# Mutating a nanobody against the bS18 acetyltransferase

The target is a bacterial [ribosomal protein bS18]-alanine N-acetyltransferase, an enzyme that acetylates the N-terminus of a ribosomal protein. The site spans a set of strands, a neighboring helix and several loops, and mixes charged side chains with aromatic and aliphatic ones.

Target sequence: MIRRDMREVLDIEQEAFEFPWSDEDFTRCLRQRNCIGMVAEAGDSVVAFMIYELHRSRLHVLNFAVARSHRRYGIGTRMMEKLVGKLTPERRSRIVLEVRETNLPAQLFFRALGFRATSVLRDFYQDTTEDAYLMHYVSLGAAVGQPLPRRMAG

The starting binder was a 120-residue nanobody: QVQLVESGGGLVQAGGSLRLSCAASGSDDSIYQMGWYRQAPGKQREVVATSNRTGRTNYADSVKGRFTISRDNDKNTVDLQMNNLKPEDTADYYCRAFTLDEDGYADDYWGQGTQVTVSS

Computed backbone of the complex, before any changes:
């Protein structure tokens, strides 16, 4: 993802979300060394983007959208599969993300890809005062069987 | 374990300003959202302002334009600059932090609160 992509990324963001990131939000995030942006292109046009963070043992998806004109062609699945392909059981073994409690299509999309909800973050989205579901995808070699127990500090 | 230490509360005249500060200590875990909440007597606790690790901020409608949240990721601090204070801002103010451990499991921490009183 390069500066030239930003206009098209902002257009997709504005189309996709009720409370979109601003240009400043994207710029601030991508200034960090561990923050990666990637795009999917159809011809010369950007049709999807993903912003994620590199951590020692996980990847954390911060933002992810597909242009309305290119939904239902599997672009979102292919981008997520590319991200899953970066996992290894010995290093970064999981992908973590948050989804609004009201965003059922996204919840179902991630669940179909093998993500599981591990906790509820109350009042995480302050624009609507709604909760987030924290979802994990764990690579096959890192965990098998039941989800790990949820942990909440009192 | 994360401990949140708040400071800066007190009594102030309407129209005045006050700066709250919160420092998180005691863990190397990623702190990916910090914020301020408040609870006035007889009311439910409400969000005032939040800031995530990348600098994205959100504000309650009642404080937009008057309050500014700022976060220092190096010091793990979050400050709330409160300008043009009104009697309706009188409340206990609480710092909150969401953390993730290295495996991506979340913890939720609250400070003990600091009282802000705005007099006419």
């Amino acid at each position: 993802m390069i500066r030239r992509d930003m206009r098209e990324v902002l257009d997709i963001e504005q189309e996709a979300f009720e409370f979109p990131w601003s240009d400043e939000d994207f710029t601030r995030c991508l200034r960090q060394r561990n923050c990666i942006g990637m795009v999917a292109e159809a011809g010369d046009s950007v049709v999807a983007f993903m912003i994620y963070e590199l951590h020692r043992s996980r990847l954390h998806v911060l933002n992810f959208a597909v242009a309305r004109s290119h939904r239902r062609y599997g672009i979102g699945t292919r981008m997520m599969e590319k991200l899953v392909g970066k996992l290894t059981p010995e290093r970064r073994s999981r992908i973590v993300l948050e989804v609004r409690e009201t965003n059922l299509p996204a919840q179902l999309f991630f669940r179909a890809l093998g993500f599981r909800a591990t906790s509820v973050l109350r009042d995480f989205y302050q624009d609507t005062t709604e909760d987030a579901y924290l979802m994990h995808y764990v690579s096959l070699g890192a965990a098998v069987g039941q989800p790990l127990p949820r942990r909440m500090a009192g | 374990q994360v401990q949140l230490v708040e400071s800066g509360g007190g009594l102030v005249q309407a129209g005045g300003s006050l700066r709250l500060s919160c420092a998180a200590s005691g863990s190397d875990d990623s702190i990916y959202q910090m914020g301020w909440y408040r609870q006035a007597p007889g009311k439910q606790r409400e969000v005032v302002a939040t800031s995530n690790r990348t600098g994205r901020t959100n504000y309650a409608d009642s404080v937009k334009g008057r309050f500014t949240i700022s976060r220092d990721n190096d010091k793990n601090t979050v400050d709330l600059q409160m300008n043009n204070l009104k009697p309706e801002d009188t409340a206990d103010y609480y710092c909150r932090a969401f953390t993730l451990d290295e495996d991506g499991y979340a913890d939720d921490y609250w400070g003990q609160g600091t009282q802000v009183t705005v007099s006419s």

Numbering runs sequentially along each chain, without an antibody scheme. All structures and outcomes here are computational predictions, untested by experiment. Each mutant was built on the current lead, the best design up to that point, and compared with it.

## 1. G104->S

The binder's G104, in CDR3, made a backbone hydrogen bond to the target's H136. The binder with G104->S was predicted to underperform the current lead, still the starting design. No reliable pose emerged, so the contacts offered no explanation.

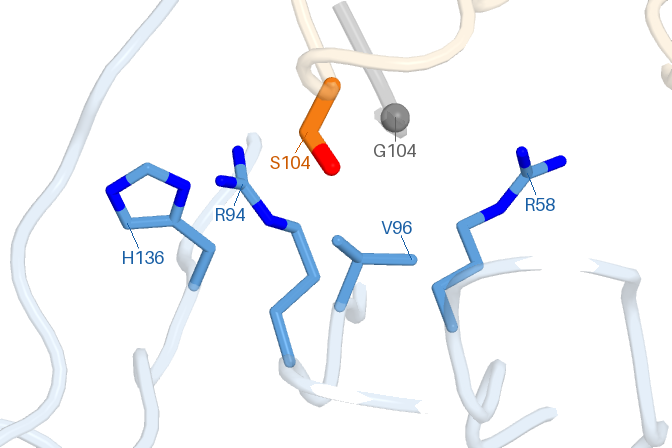
G104->S near target R58, R94, V96 and H136, with the old side chain gray, the new one orange and target residues blue. Throughout, dashed lines are the polar contacts of just the one model drawn; only those that persist from model to model count as bonds in the text.

## 2. G55->A

G55, in the binder's CDR2, only grazed the target's R28. The G55->A variant was predicted to associate about as readily as the current lead and was not kept. The added methyl group rested against R28, apparently too small an addition to matter.

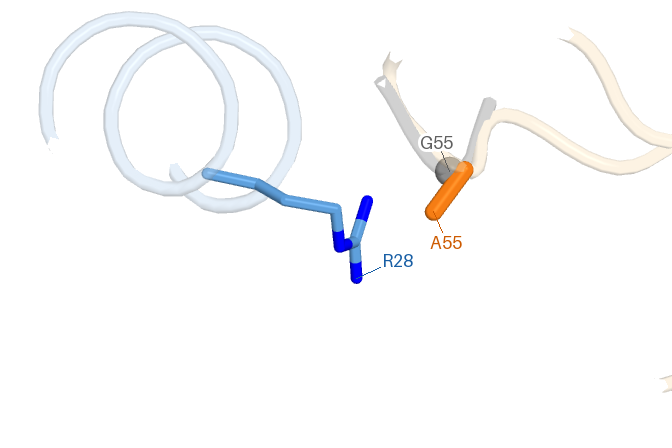
G55->A beside target R28.

## 3. R53->T

The binder's R53, also in CDR2, had marginal contact with target Q32. R53->T was a predicted loss for binding. The mutant had no dependable pose, and arginine's faint contact did not account for the drop.

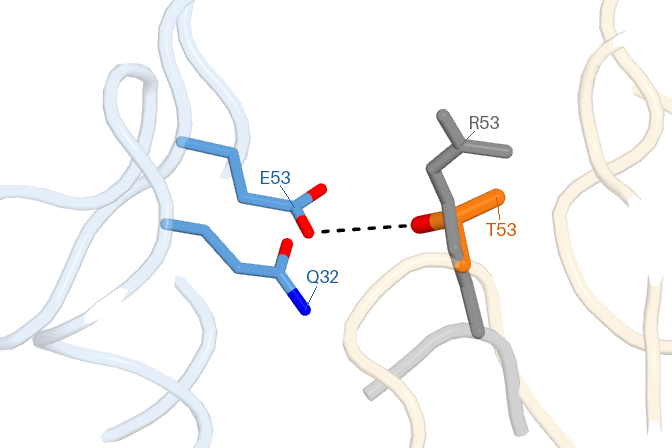
R53->T with target Q32 and E53.

## 4. T54->I

T54, in CDR2, brushed the target's R28, Q32, E53 and L62. The modelled complex with T54->I was likely tighter than with the current lead, and this mutant took its place.

Isoleucine packed against target W21 and C29, and its backbone hydrogen-bonded to R28. Elsewhere, binder R53 settled against target E53, and binder L100 against target L134. Trading threonine's hydroxyl for more hydrocarbon probably suited the nonpolar tryptophan and cysteine patch.

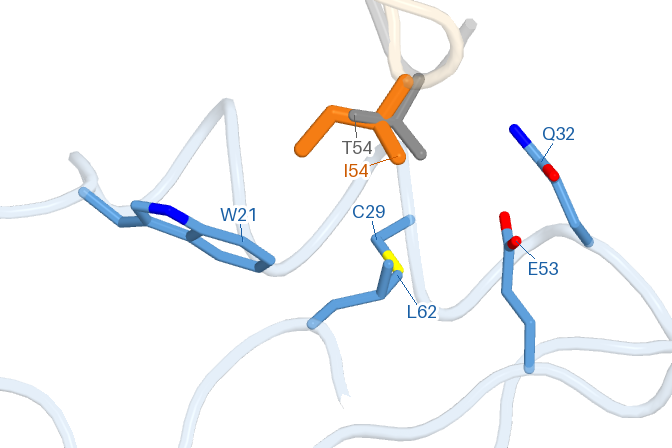
T54->I among target W21, C29, Q32, E53 and L62.

## 5. Y32->M, N58->Y and G104->S

In the binder, CDR1's Y32 lay against target F124, CDR2's N58 lay against Q126, and G104 had its backbone bond to H136. Predicted binding after these three mutations was far better than that of the current lead, and all three were carried forward.

M32 packed on target L121, while Y58 covered Q126 and D127. S104 hydrogen-bonded to R94 and H136 and, through its backbone, to T118. Binder A106 gained a backbone bond to target S119, although binder D101 and E102 gave up some contacts along the target's R56 to R58.

CDR3 may have found a better seat on the strands, but no single mutation could take the credit. G104->S alone had hurt the starting design, so its effect seems to depend on the surrounding sequence.

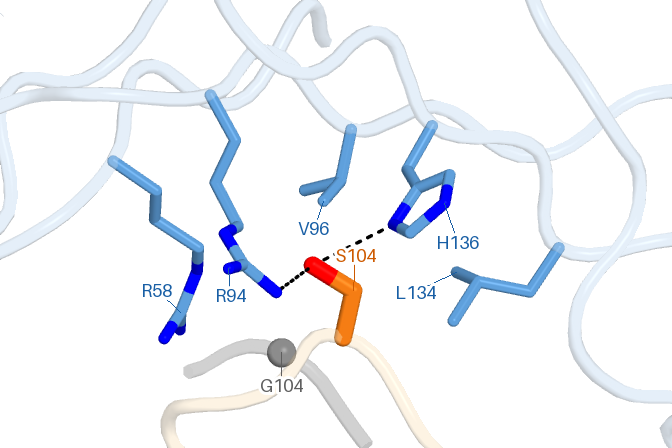
G104->S among target R58, R94, V96, L134 and H136.

## 6. R56->G, Y58->F and D103->G

The binder's R56, in CDR2, hydrogen-bonded to the backbone of target F19 and P20, packed on W21 and formed a salt bridge with D25. Binder Y58 touched Q126 and D127, and the backbone of CDR3's D103 bonded to R94. Together, the mutations were predicted to spare affinity for the target, and the lead stayed.

G56 barely reached D25 and R28, F58 retained Q126, and G103 kept the backbone bond, which needs no side chain. The contacts did not explain why losing arginine's network cost so little, though the other mutations might have compensated.

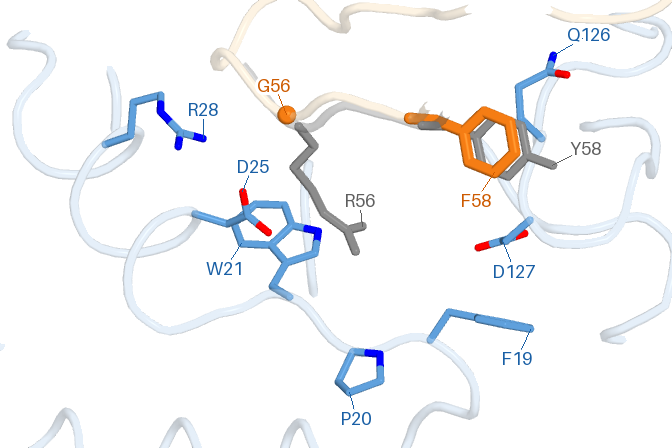
R56->G and Y58->F with target F19, P20, W21, D25, R28, Q126 and D127.

## 7. R53->K, L100->F and D107->E

Binder R53 now formed a salt bridge with target E53 and a hydrogen bond with H60. In CDR3, L100 packed on target R58 and L134, while D107 skimmed L121 and R151. The triple mutant was predicted to underperform the current lead by a wide margin.

K53 kept the salt bridge without the H60 bond, F100 added contact with H60, and E107 found no stable partner. Binder Q33, Y37 and V47 lost or exchanged their contacts at target F124 and Q126. That rearrangement may have been costly, but it could not be traced to one mutation.

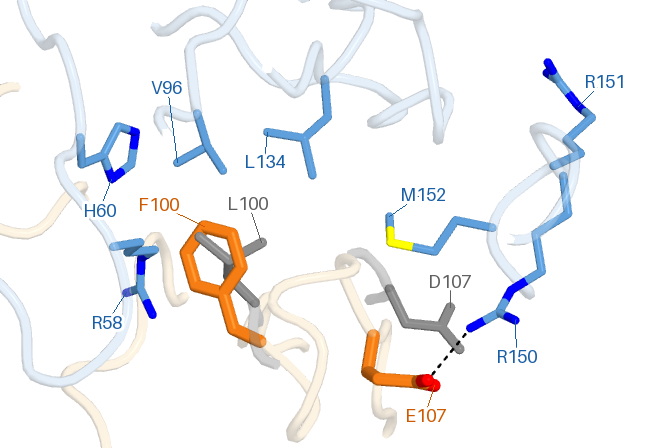
L100->F and D107->E near target R58, H60, V96, L134, R150, R151 and M152.

## 8. S30->Y

S30, in the binder's CDR1, lightly touched target H55 and R58. The S30->Y variant was expected to associate as readily as the current lead and was set aside.

Tyrosine hydrogen-bonded to target E53 and packed on H55 and H60, while binder M32 picked up F124. The cost of stripping water from these polar groups may have offset the new contacts.

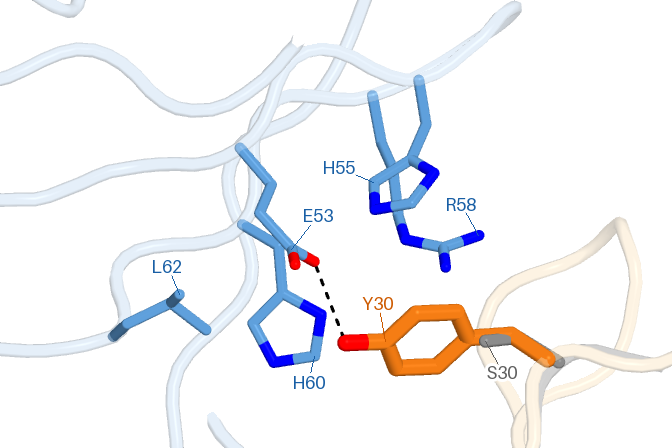
S30->Y near target E53, H55, R58, H60 and L62.

## 9. M32->W

The binder's M32 rested on target L121. M32->W was a large predicted loss for binding, and no trustworthy pose was found. A rigid indole may be too bulky for a space that flexible methionine could fit.

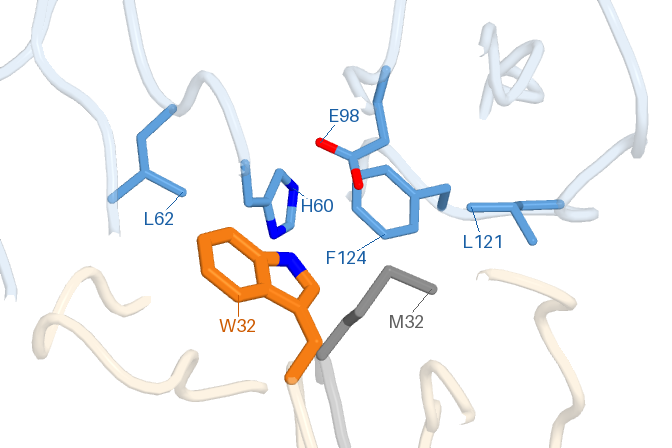
M32->W with target H60, L62, E98, L121 and F124.

## 10. Y58->T

Binder Y58 lay across target Q126 and D127. The modelled complex with Y58->T was likely no tighter or looser than with the current lead, which was retained. Threonine hardly reached Q126, suggesting that the ring contributed little and that the gain in mutant 5 did not rest mainly on it.

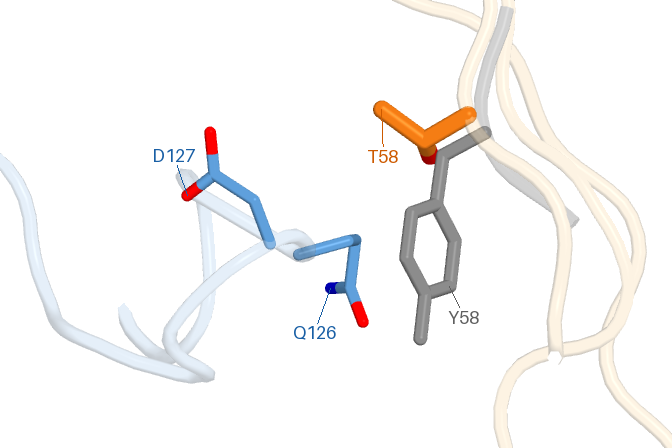
Y58->T beside target Q126 and D127.

## 11. R56->F, F98->Y and S104->N

Binder R56 held its network around target W21 and D25, CDR3's F98 packed on L121 and F124, and S104 bonded to R94, H136 and T118. Predicted binding after these mutations was far worse than that of the current lead.

The pose was too uncertain to read. Three parts of the interface had changed at once, and any of them could have been responsible.

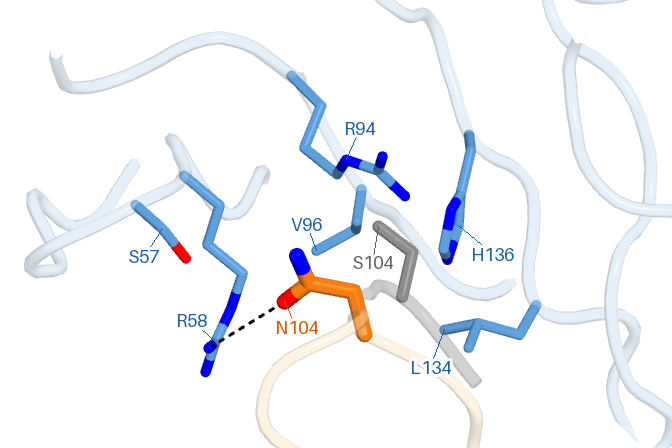
S104->N near target S57, R58, R94, V96, L134 and H136.

## 12. R53->S

Binder R53 packed against target E53, paired with its charge and hydrogen-bonded to H60. The R53->S mutation was predicted to boost affinity for the target, and this mutant became the lead.

Serine only grazed E53, so the contacts did not explain the gain. Perhaps confining a long, charged side chain cost more than its bonds returned. Small size is no guarantee, since threonine had fared worse here, though it is branched and was tried in the starting design.

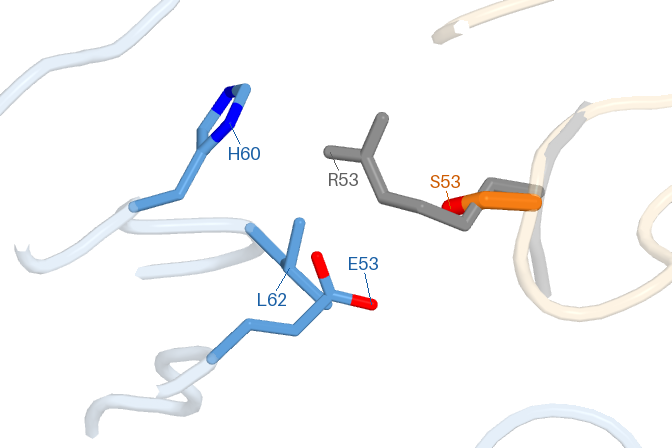
R53->S with target E53, H60 and L62.

## 13. T50->Y

T50, in the binder's CDR2, packed on target Q126. The binder with T50->Y was predicted to underperform the current lead.

Tyrosine still touched Q126, and binder M32 gained contact with F124, so no lost interaction explained the result. The ring may have crowded a spot where framework residues Y37 and V47 also meet Q126.

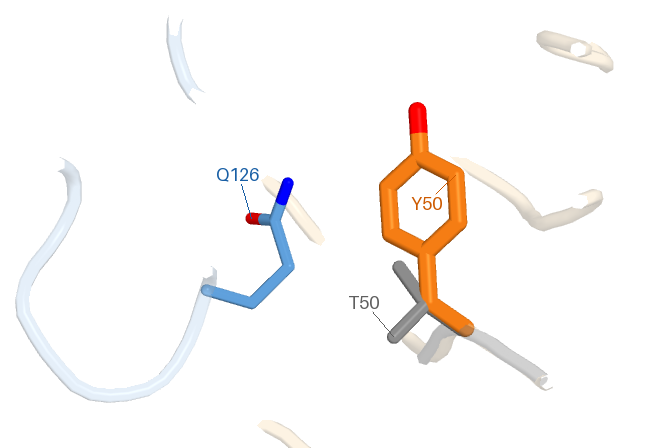
T50->Y beside target Q126.

## 14. R56->W

Binder R56 still linked the target's F19 and P20 backbone with W21 and D25. The R56->W variant was predicted to associate far less readily than the current lead.

Tryptophan packed on W21 and hydrogen-bonded to D25, but the salt bridge and backbone bonds were gone. Binder I54 also lost its bond to target R28, while Q33 and T50 gained bonds to Q126. Since glycine had been tolerated here in mutant 6, a bulky ring disturbing CDR2 seems a likelier cause than the missing charge alone.

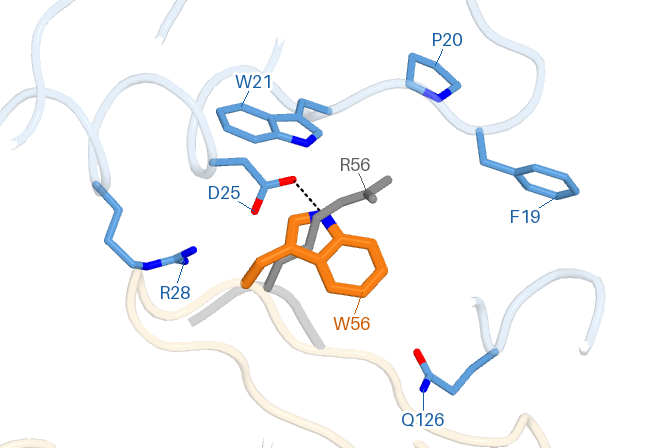
R56->W with target F19, P20, W21, D25, R28 and Q126.

## 15. S53->G

The binder's S53 made only glancing contact with target E53. S53->G was binding-neutral in the prediction, so serine stayed. Glycine just brushed target Q32, suggesting that serine's hydroxyl was not the source of its earlier benefit.

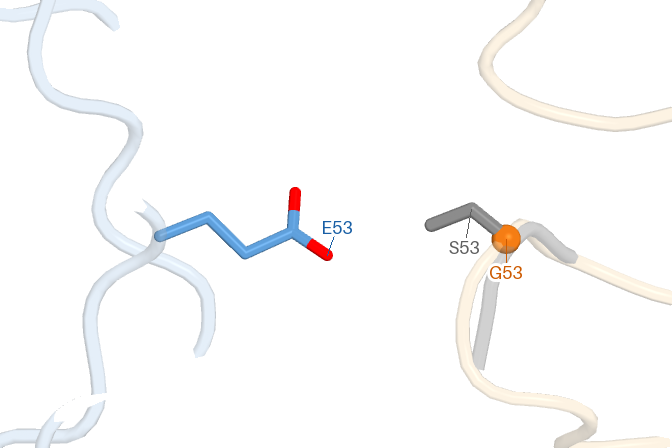
S53->G beside target E53.

## 16. I54->D, F98->L and D103->E

Binder I54 packed on target W21 and C29 and bonded to R28, F98 lay on L121 and F124, and D103 made its backbone bond to R94. The modelled complex with these mutations was likely much looser than with the current lead.

D54 touched only L62, L98 kept only L121, and E103 preserved the backbone bond. Binder Q33 stopped packing on F124, and binder R56 lost its P20 bond and D25 salt bridge. A carboxylate near a nonpolar patch and the acidic D25 is a plausible culprit, but the smaller side chain at 98 could have mattered too.

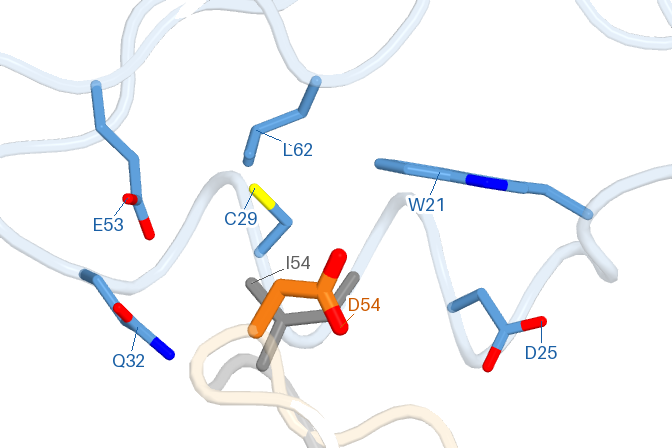
I54->D among target W21, D25, C29, Q32, E53 and L62.

## 17. M32->F

In the current lead, binder M32 packed on target H60. The M32->F mutation was predicted to compromise affinity for the target.

Phenylalanine reached H60, E98, L121 and F124. Binder S53 gained a bond to target E53 and L100 touched V96, but Q33 lost its hydrogen bond to the F124 backbone. As with tryptophan, a stiff ring probably fitted less well than methionine, despite touching more of the target.

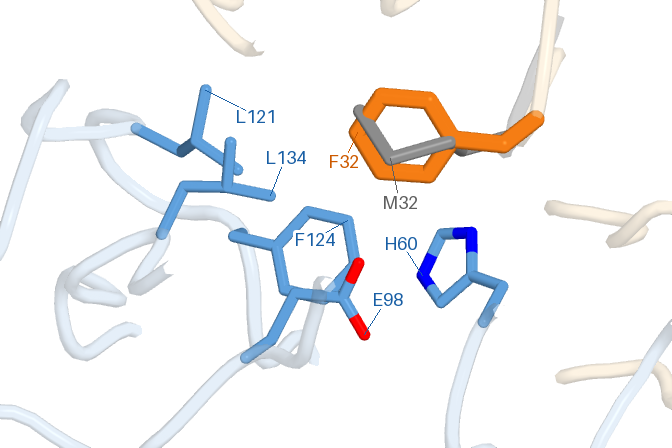
M32->F among target H60, E98, L121, F124 and L134.

## What this target wants from a binder

The best design was mutant 12, carrying Y32->M, R53->S, T54->I, N58->Y and G104->S. It was predicted to bind far better than the starting nanobody, with a confidently modelled interface.

Its sequence: QVQLVESGGGLVQAGGSLRLSCAASGSDDSIMQMGWYRQAPGKQREVVATSNSIGRTYYADSVKGRFTISRDNDKNTVDLQMNNLKPEDTADYYCRAFTLDEDSYADDYWGQGTQVTVSS

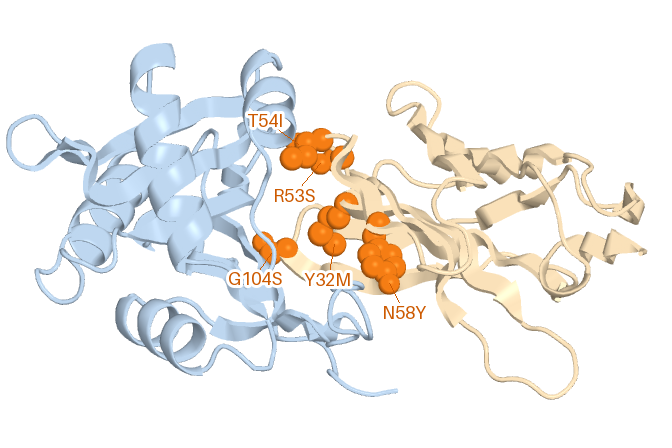
The whole final complex, with the target pale blue, the binder pale orange and side chains that differ from the start as orange spheres.

In CDR2, the predictions favor a nonpolar side chain such as isoleucine at binder position 54, against target W21 and C29. Beside it, they favor serine or glycine at 53, and arginine over tryptophan at 56, facing target D25. In CDR1, they favor flexible methionine at 32 over phenylalanine or tryptophan.

In the modelled CDR3, F98 and L100 supply nonpolar packing on target L121, F124 and L134, while the small, polar S104 bonds to R94 and H136, though it was favorable only alongside other mutations. Binder Q33, Y37, V47 and T50 hold the target's F124 to Q126 loop. Positions 30, 55 and 58 tolerated the changes tried.

The predictions argue against large rings at binder positions 32, 50 and 56 and, less certainly, an acid at 54. Extra contacts were a poor guide by themselves: what the predictions favor are side chains that fit without disturbing their neighbors' hydrogen bonds.